Substitutions in an antibody Fv designed against ribosomal protein uL30

The target is large ribosomal subunit protein uL30 from Micrococcus luteus.

Target sequence: MFESTRKNIQPSDATLVITQTRGVTGSKQNHRDTLRSLGLKRIGHQVTRKADAVTVGMVNTVPHLVSVEEVNNG

Starting Fv, with heavy (HC) and light (LC) chains each numbered sequentially: VH: QVQLVQSGAEVKKPGASVKVSCKAFGYTFTEYLIHWVRQAPGQGLEWVGWINTLTGLIRYAQKFQGRVTMTRDTSISTAYMELSRLRSDDTAVYYCARRPVTDDVGMDSWGQGTMVTVSS VL: DIQMTQSPSSVSASVGDRVTIACQASQYIEDHLNWYQQRPGKAPQLLIYAASSLHSGVPSRFSGSGSGTDFTLTINSLQPEDFATYYCQQEGELPFTFGGGTKLEIK

This is the structural model for those sequences.
Amino acid sequence: MFESTRKNIQPSDATLVITQTRGVTGSKQNHRDTLRSLGLKRIGHQVTRKADAVTVGMVNTVPHLVSVEEVNNG
Amino acid sequence: QVQLVQSGAEVKKPGASVKVSCKAFGYTFTEYLIHWVRQAPGQGLEWVGWINTLTGLIRYAQKFQGRVTMTRDTSISTAYMELSRLRSDDTAVYYCARRPVTDDVGMDSWGQGTMVTVSS
Amino acid sequence: DIQMTQSPSSVSASVGDRVTIACQASQYIEDHLNWYQQRPGKAPQLLIYAASSLHSGVPSRFSGSGSGTDFTLTINSLQPEDFATYYCQQEGELPFTFGGGTKLEIK
Repeated sequence: MFESTRKNIQPSDATLVITQTRGVTGSKQNHRDTLRSLGLKRIGHQVTRKADAVTVGMVNTVPHLVSVEEVNNG
Repeated sequence: QVQLVQSGAEVKKPGASVKVSCKAFGYTFTEYLIHWVRQAPGQGLEWVGWINTLTGLIRYAQKFQGRVTMTRDTSISTAYMELSRLRSDDTAVYYCARRPVTDDVGMDSWGQGTMVTVSS
Repeated sequence: DIQMTQSPSSVSASVGDRVTIACQASQYIEDHLNWYQQRPGKAPQLLIYAASSLHSGVPSRFSGSGSGTDFTLTINSLQPEDFATYYCQQEGELPFTFGGGTKLEIK
């Protein structure tokens, strides 16, 4: 099954809800370190972050390990 | 107290669809994923998929891809699973279960199950 | 997909016995393994998570061990209410998968 290519996220004032959707087995150390820095340890874990440049850099490093949903600022 | 209450038993003919509901009580609905797990009579447990109740993100087991749809309505703390193009081997009890999004705990509360019988 | 091989498929035991159930994953899953108990006609209930952590309200006669691919559920001093089917379940990769179950029957 193909996973859809996730769009690149740009920094913004949006809130990101980041969910881990793949395990780390076979991943490079930097990808595992990136998940740890996001606070994600297991499939199904979720964190909520502002879409600042650091967070955006992290999620764009691991696009096939996490799903990112933007919450609109109404 | 924490409780997941599912809709009642369904009898369907091959080719039909079924939609099972799972209403959550006693906790913050959006802090947990809702998983769907089925069990054919006398058989083991089979994961169908999950929905992120906050975002609506879904993941399905490949064998159900194209036939299952999971949705939720956060205003009534309710998750739904719809299975289409039913066949006799879809006969099973369908469970919803919650899993926290922030800790190591597994599926820590389960609905009572919904029997779906598919017969001609 | 990760295959979970659970053994034995059934076991007959007496009250007071020690019972051990094995679960093997086809791939490395760290400690991302849960154990569930299912009594006849009931939904499964979580016993053990993260391979060895006892879920709230579960009696201390239950214990889990292992990591990587080989895991064990142990029931010390079997009680009448422990006659049920036990399932392991991995969370190392989607789709989540369960072992085939171990039915524990009274001798």

However plausible they seem, all structures and binding effects here are computed predictions, not measurements.

Trial 1 combines HC V101T and LC L94E. The valine rests against target Q46 and shares a backbone hydrogen bond with it, while the leucine contacts target I43. The pair ranks worse than the starting design, which remains the reference (the best design so far). Threonine keeps both interactions, but glutamate only grazes target T21 and I43. Placing a charge beside hydrophobic I43 is the likelier cost.

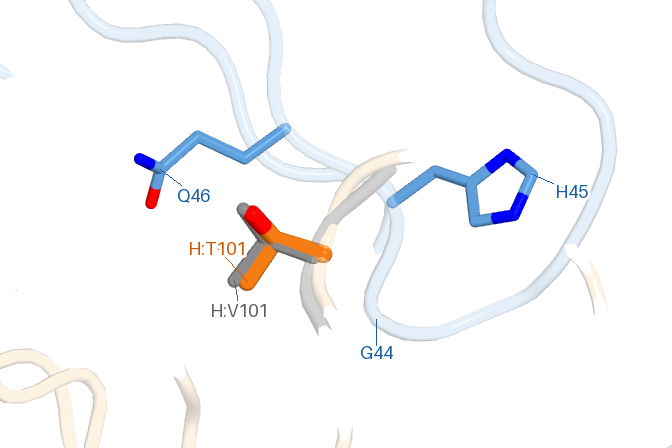
HC V101T beside target G44, H45 and Q46, with the old side chain gray, the new one orange and target residues blue. Each close-up shows one of several predicted models, with close polar atoms joined by dashes; the text follows the consensus of the predictions, so the two can differ.

Trial 2 makes HC L33G and N52I. The leucine touches target G44, and the asparagine hydrogen-bonds to target T19 and Q46. Predicted affinity increases slightly, making this the reference. Glycine has no stable contact, isoleucine merely brushes those target residues, and HC L54 loosens from target V17. The contacts do not explain the gain.

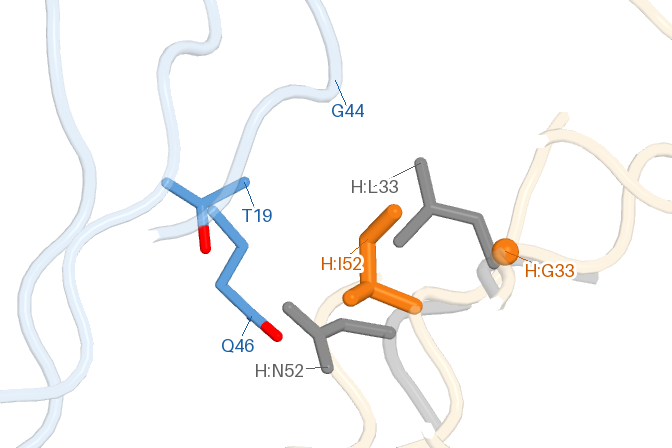
HC N52I and L33G with target T19, G44 and Q46.

Trial 3 tries HC V101S, beside target Q46, with LC D31N and H32N, which replace a salt bridge and a hydrogen bond to target R42. Predicted binding is essentially unchanged, so the reference stays. Serine retains the backbone bond, while target R42 loses most of its contacts, including those with HC D104. New packing by HC I52 and L54 may compensate.

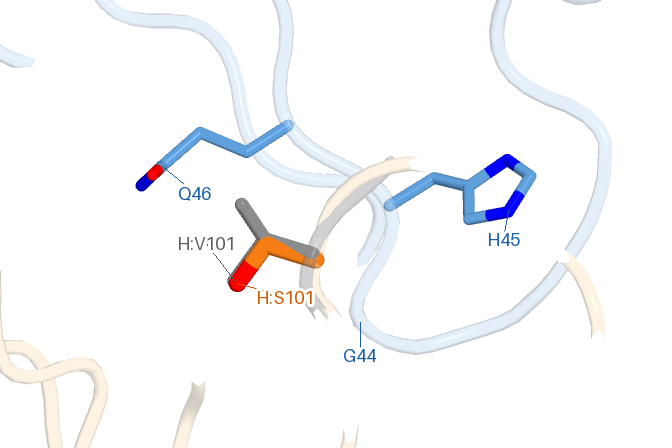
HC V101S with target G44, H45 and Q46.

Trial 4 pairs HC L54F with V101L. The old leucine lightly touches target V17 and Q46, and the valine lies against Q46. The variant scores below the reference. Phenylalanine now packs against target V17 and HC L101 preserves the valine's interactions, so the contacts offer no clear cause.

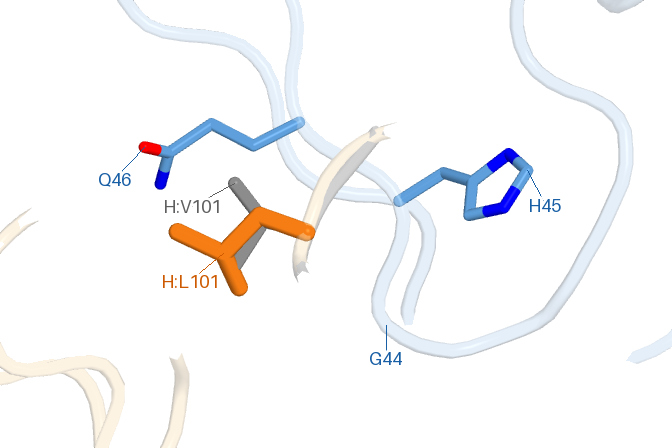
HC V101L with target G44, H45 and Q46.

Trial 5 introduces HC V101Q, again at target Q46, and LC A50D, where alanine just reaches target R42. Together they are predicted to impair binding severely. Glutamine adds a hydrogen bond to Q46 and aspartate forms a salt bridge with R42, but CDR-H2 contacts shift, with HC L57 leaving target T19 and S67. The new polar bonds may not repay that rearrangement and the cost of shedding water.

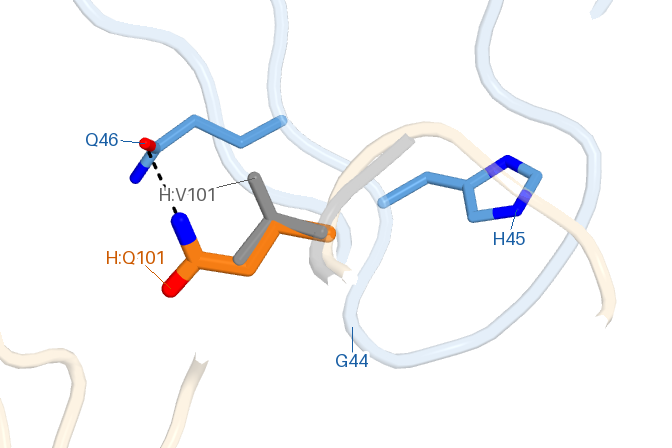
HC V101Q with target G44, H45 and Q46.

Trial 6 makes HC D104Y and LC H32Y. Both old residues hold target R42, through a salt bridge and a hydrogen bond respectively. The result ranks about level with the reference and is not kept. Both tyrosines lie against R42, while HC Y104 hydrogen-bonds to target K41 and LC Y32 to target R36. Aromatic contact and new hydrogen bonds plausibly offset the lost charge pair.

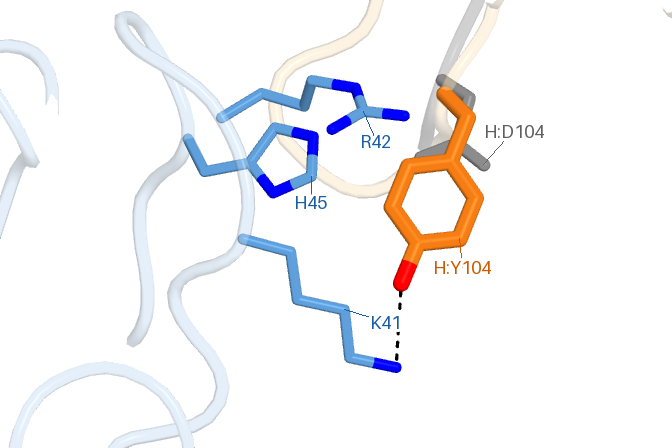
HC D104Y with target K41, R42 and H45.

Trial 7 tests HC W50Y and R59N. The tryptophan covers target I43 and G44, and the arginine pairs with target E3 while touching T21. Predicted affinity decreases. Tyrosine makes only glancing contacts, and asparagine reaches E3 without a salt bridge. Either the smaller ring or the missing charge could be responsible.

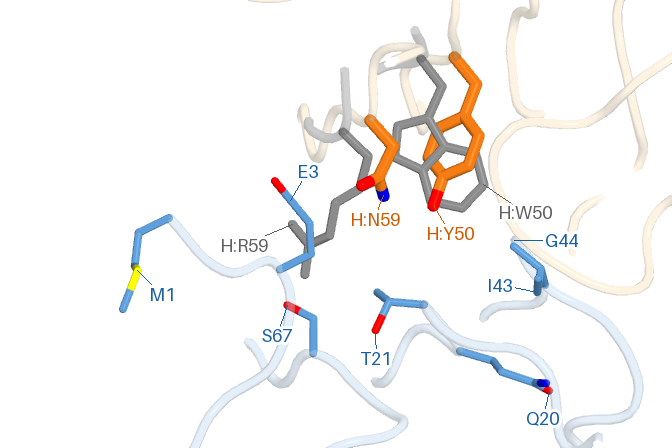
HC W50Y and R59N with target E3, T21, I43, G44 and nearby residues.

Trial 8 brings together HC T55R, HC R99F and LC H32W. The threonine contacts target V17 and E69, the arginine skims target R42, I43 and H45, and the histidine bonds to R42. The set is predicted to improve binding and becomes the reference. HC R55 adds a salt bridge to E69, HC F99 settles on target G44, and LC W32 meets target V24. LC E91 replaces LC D31 as the salt-bridge partner of R42. Better charge matching is a reasonable explanation, since one arginine arrives beside an acid and another leaves a basic patch, but no single substitution can be credited.

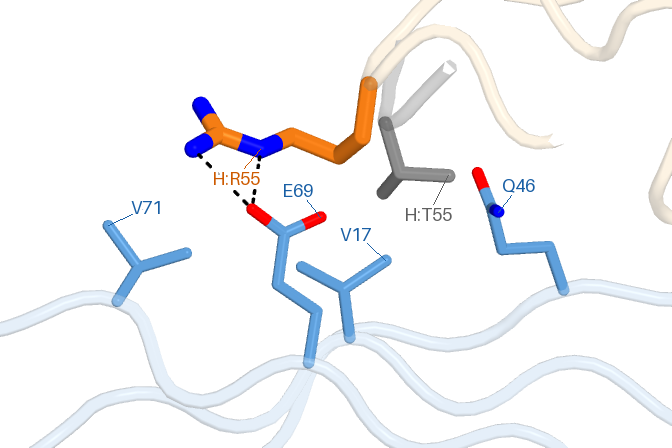
HC T55R with target V17, Q46, E69 and V71.

Trial 9 makes HC W50Q and D104W. The tryptophan sits over target I43 and G44, while the aspartate now only brushes target K41, R42 and H45. This ranks far worse, and no reliable bound arrangement emerges. Losing the ring at HC 50 would fit trial 7, although added bulk at HC 104 may also matter.

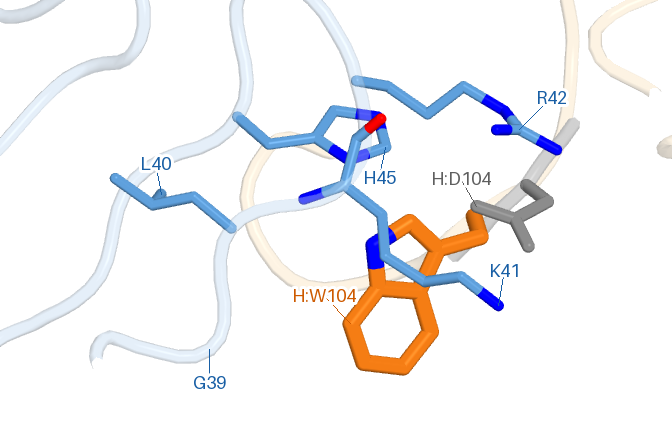
HC D104W with target G39, L40, K41, R42 and H45.

Trial 10 combines LC Y28Q, where tyrosine leans on target T25, with LC N34D, where asparagine has no lasting target contact. Predicted affinity holds about steady, and neither is carried forward. Glutamine still touches T25 and aspartate stays out of the interface, suggesting that this contact does not require a ring.

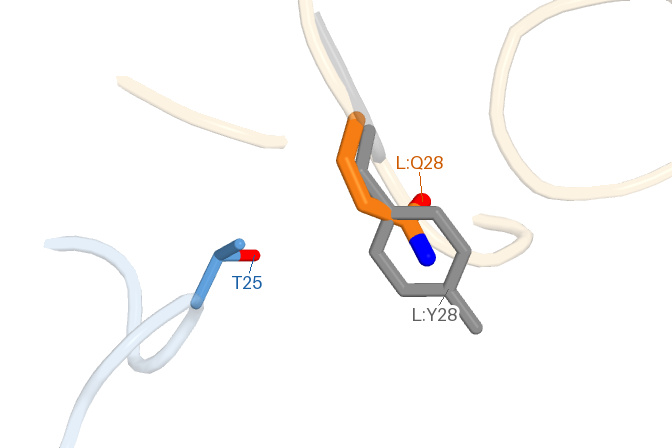
LC Y28Q with target T25.

Trial 11 tries HC F99L and LC E30D. The phenylalanine lies on target G44, and the glutamate forms a salt bridge with target R32. The pair is predicted to diminish binding. Leucine scarcely reaches G44, aspartate loses the bridge, and LC E93 lets go of target R22 and G23. Both substitutions preserve general chemical character, so reach seems to matter at one or both sites.

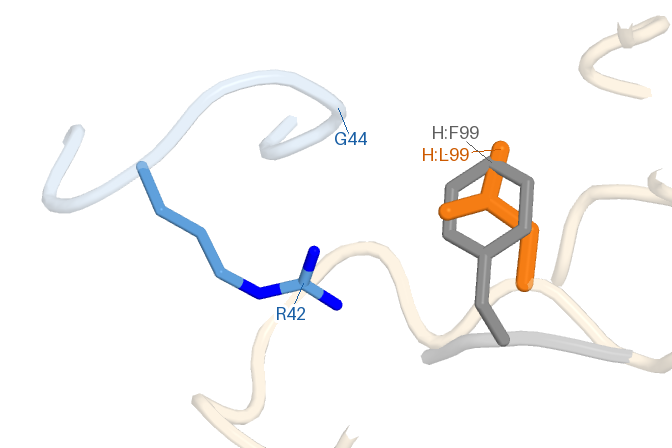
HC F99L with target R42 and G44.

Trial 12 introduces HC R55D and T102N. The arginine touches target V17 and pairs with E69, while the threonine grazes target H45 and Q46. The design scores below the reference. Aspartate keeps the V17 contact and hydrogen-bonds to Q46, but the salt bridge is gone, and asparagine remains peripheral. Reversing the charge near E69 is the probable cost.

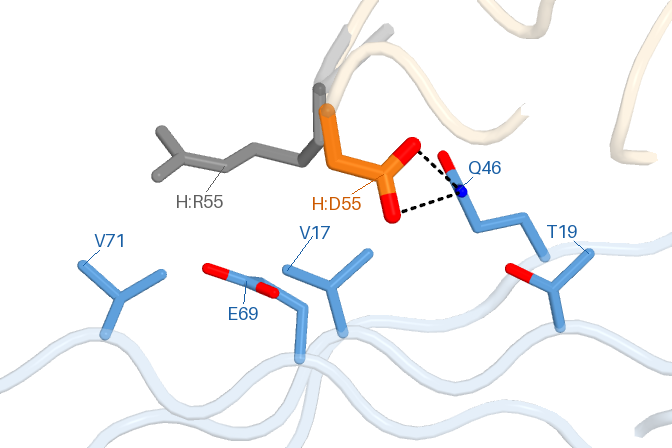
HC R55D with target V17, T19, Q46, E69 and V71.

Trial 13 makes HC V101Q, HC D104K and LC G92Y. The valine holds target Q46, the aspartate lies loosely by target K41, R42 and H45, and the glycine skims target G23 and I43. Predicted affinity decreases sharply, and the complex is too uncertain for its contacts to be read. Lysine beside a basic patch, a ring replacing glycine, and the glutamine shared with trial 5 are all suspects.

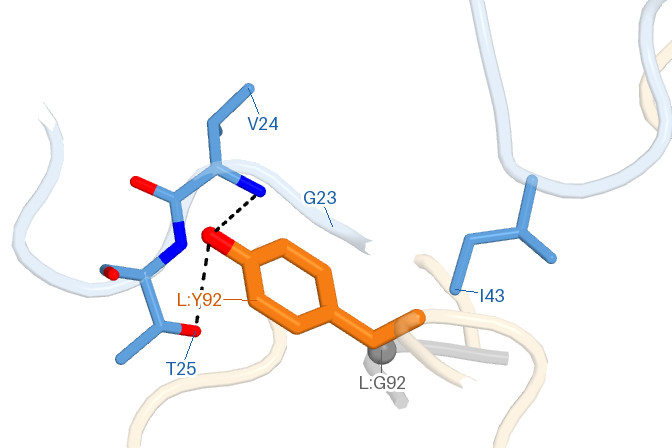
LC G92Y with target G23, V24, T25 and I43.

Trial 14 pairs HC L54F with LC W32F. The leucine makes faint contact with target V17, Q46 and T48, and the tryptophan rests on target V24. The combination is predicted to boost binding and becomes the reference. HC F54 packs against V17, LC F32 lies against target R42, and HC R55 also reaches target V71. A ring beside arginine may provide a cation–π interaction. HC L54F also appeared in trial 4, which ranked worse, so its own contribution is unresolved.

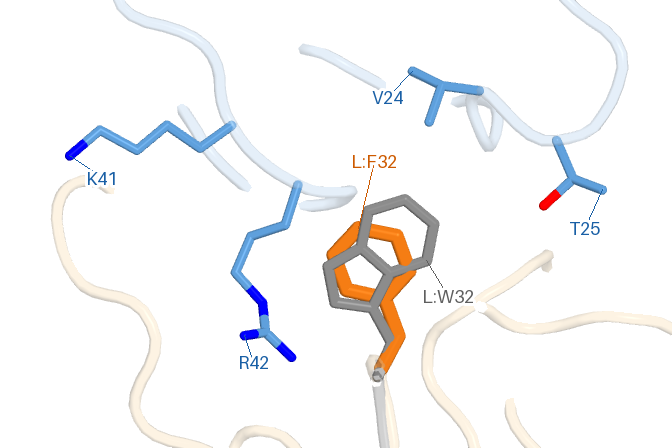
LC W32F with target V24, T25, K41 and R42.

That design is the best overall, ranking far better than the start with a confidently predicted interface. It carries HC L33G, N52I, L54F, T55R and R99F, plus LC H32F.

Final sequence: VH: QVQLVQSGAEVKKPGASVKVSCKAFGYTFTEYGIHWVRQAPGQGLEWVGWIITFRGLIRYAQKFQGRVTMTRDTSISTAYMELSRLRSDDTAVYYCARFPVTDDVGMDSWGQGTMVTVSS VL: DIQMTQSPSSVSASVGDRVTIACQASQYIEDFLNWYQQRPGKAPQLLIYAASSLHSGVPSRFSGSGSGTDFTLTINSLQPEDFATYYCQQEGELPFTFGGGTKLEIK

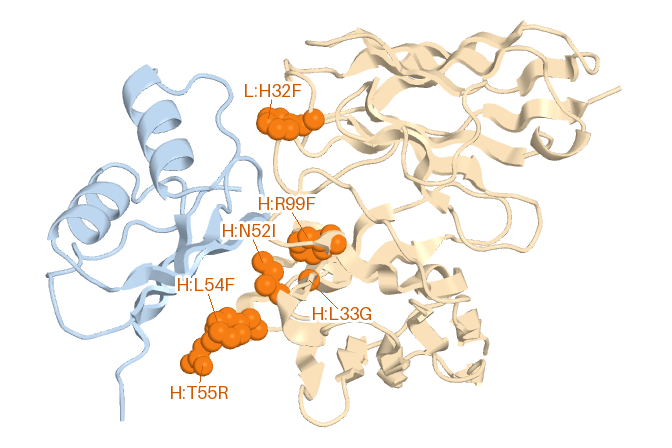
The whole final complex, with the target pale blue, the binder pale orange and side chains that differ from the start as orange spheres.

The predictions favor a hydrophobic center over target I43 and G44, with aromatics at HC 50, HC 99 and LC 96, and aliphatic side chains at HC 52 and LC 94. Alongside it, HC F54 and L57 cover target V17 and T19, and a compact HC V101 pairs with the backbone of target Q46. Around the edge they favor long, complementary charges: HC R55 and R59 for target E69 and E3, and LC E30, E91 and E93 for target R32, R42 and R22. Target R42 also accepts an aromatic neighbor at LC 32.

Because substitutions always came in groups, the warnings are tentative. The predictions argue against smaller side chains at HC 50 or 99, acids at HC 55 or LC 94, longer side chains at HC 101, and added positive charge near target K41 and R42.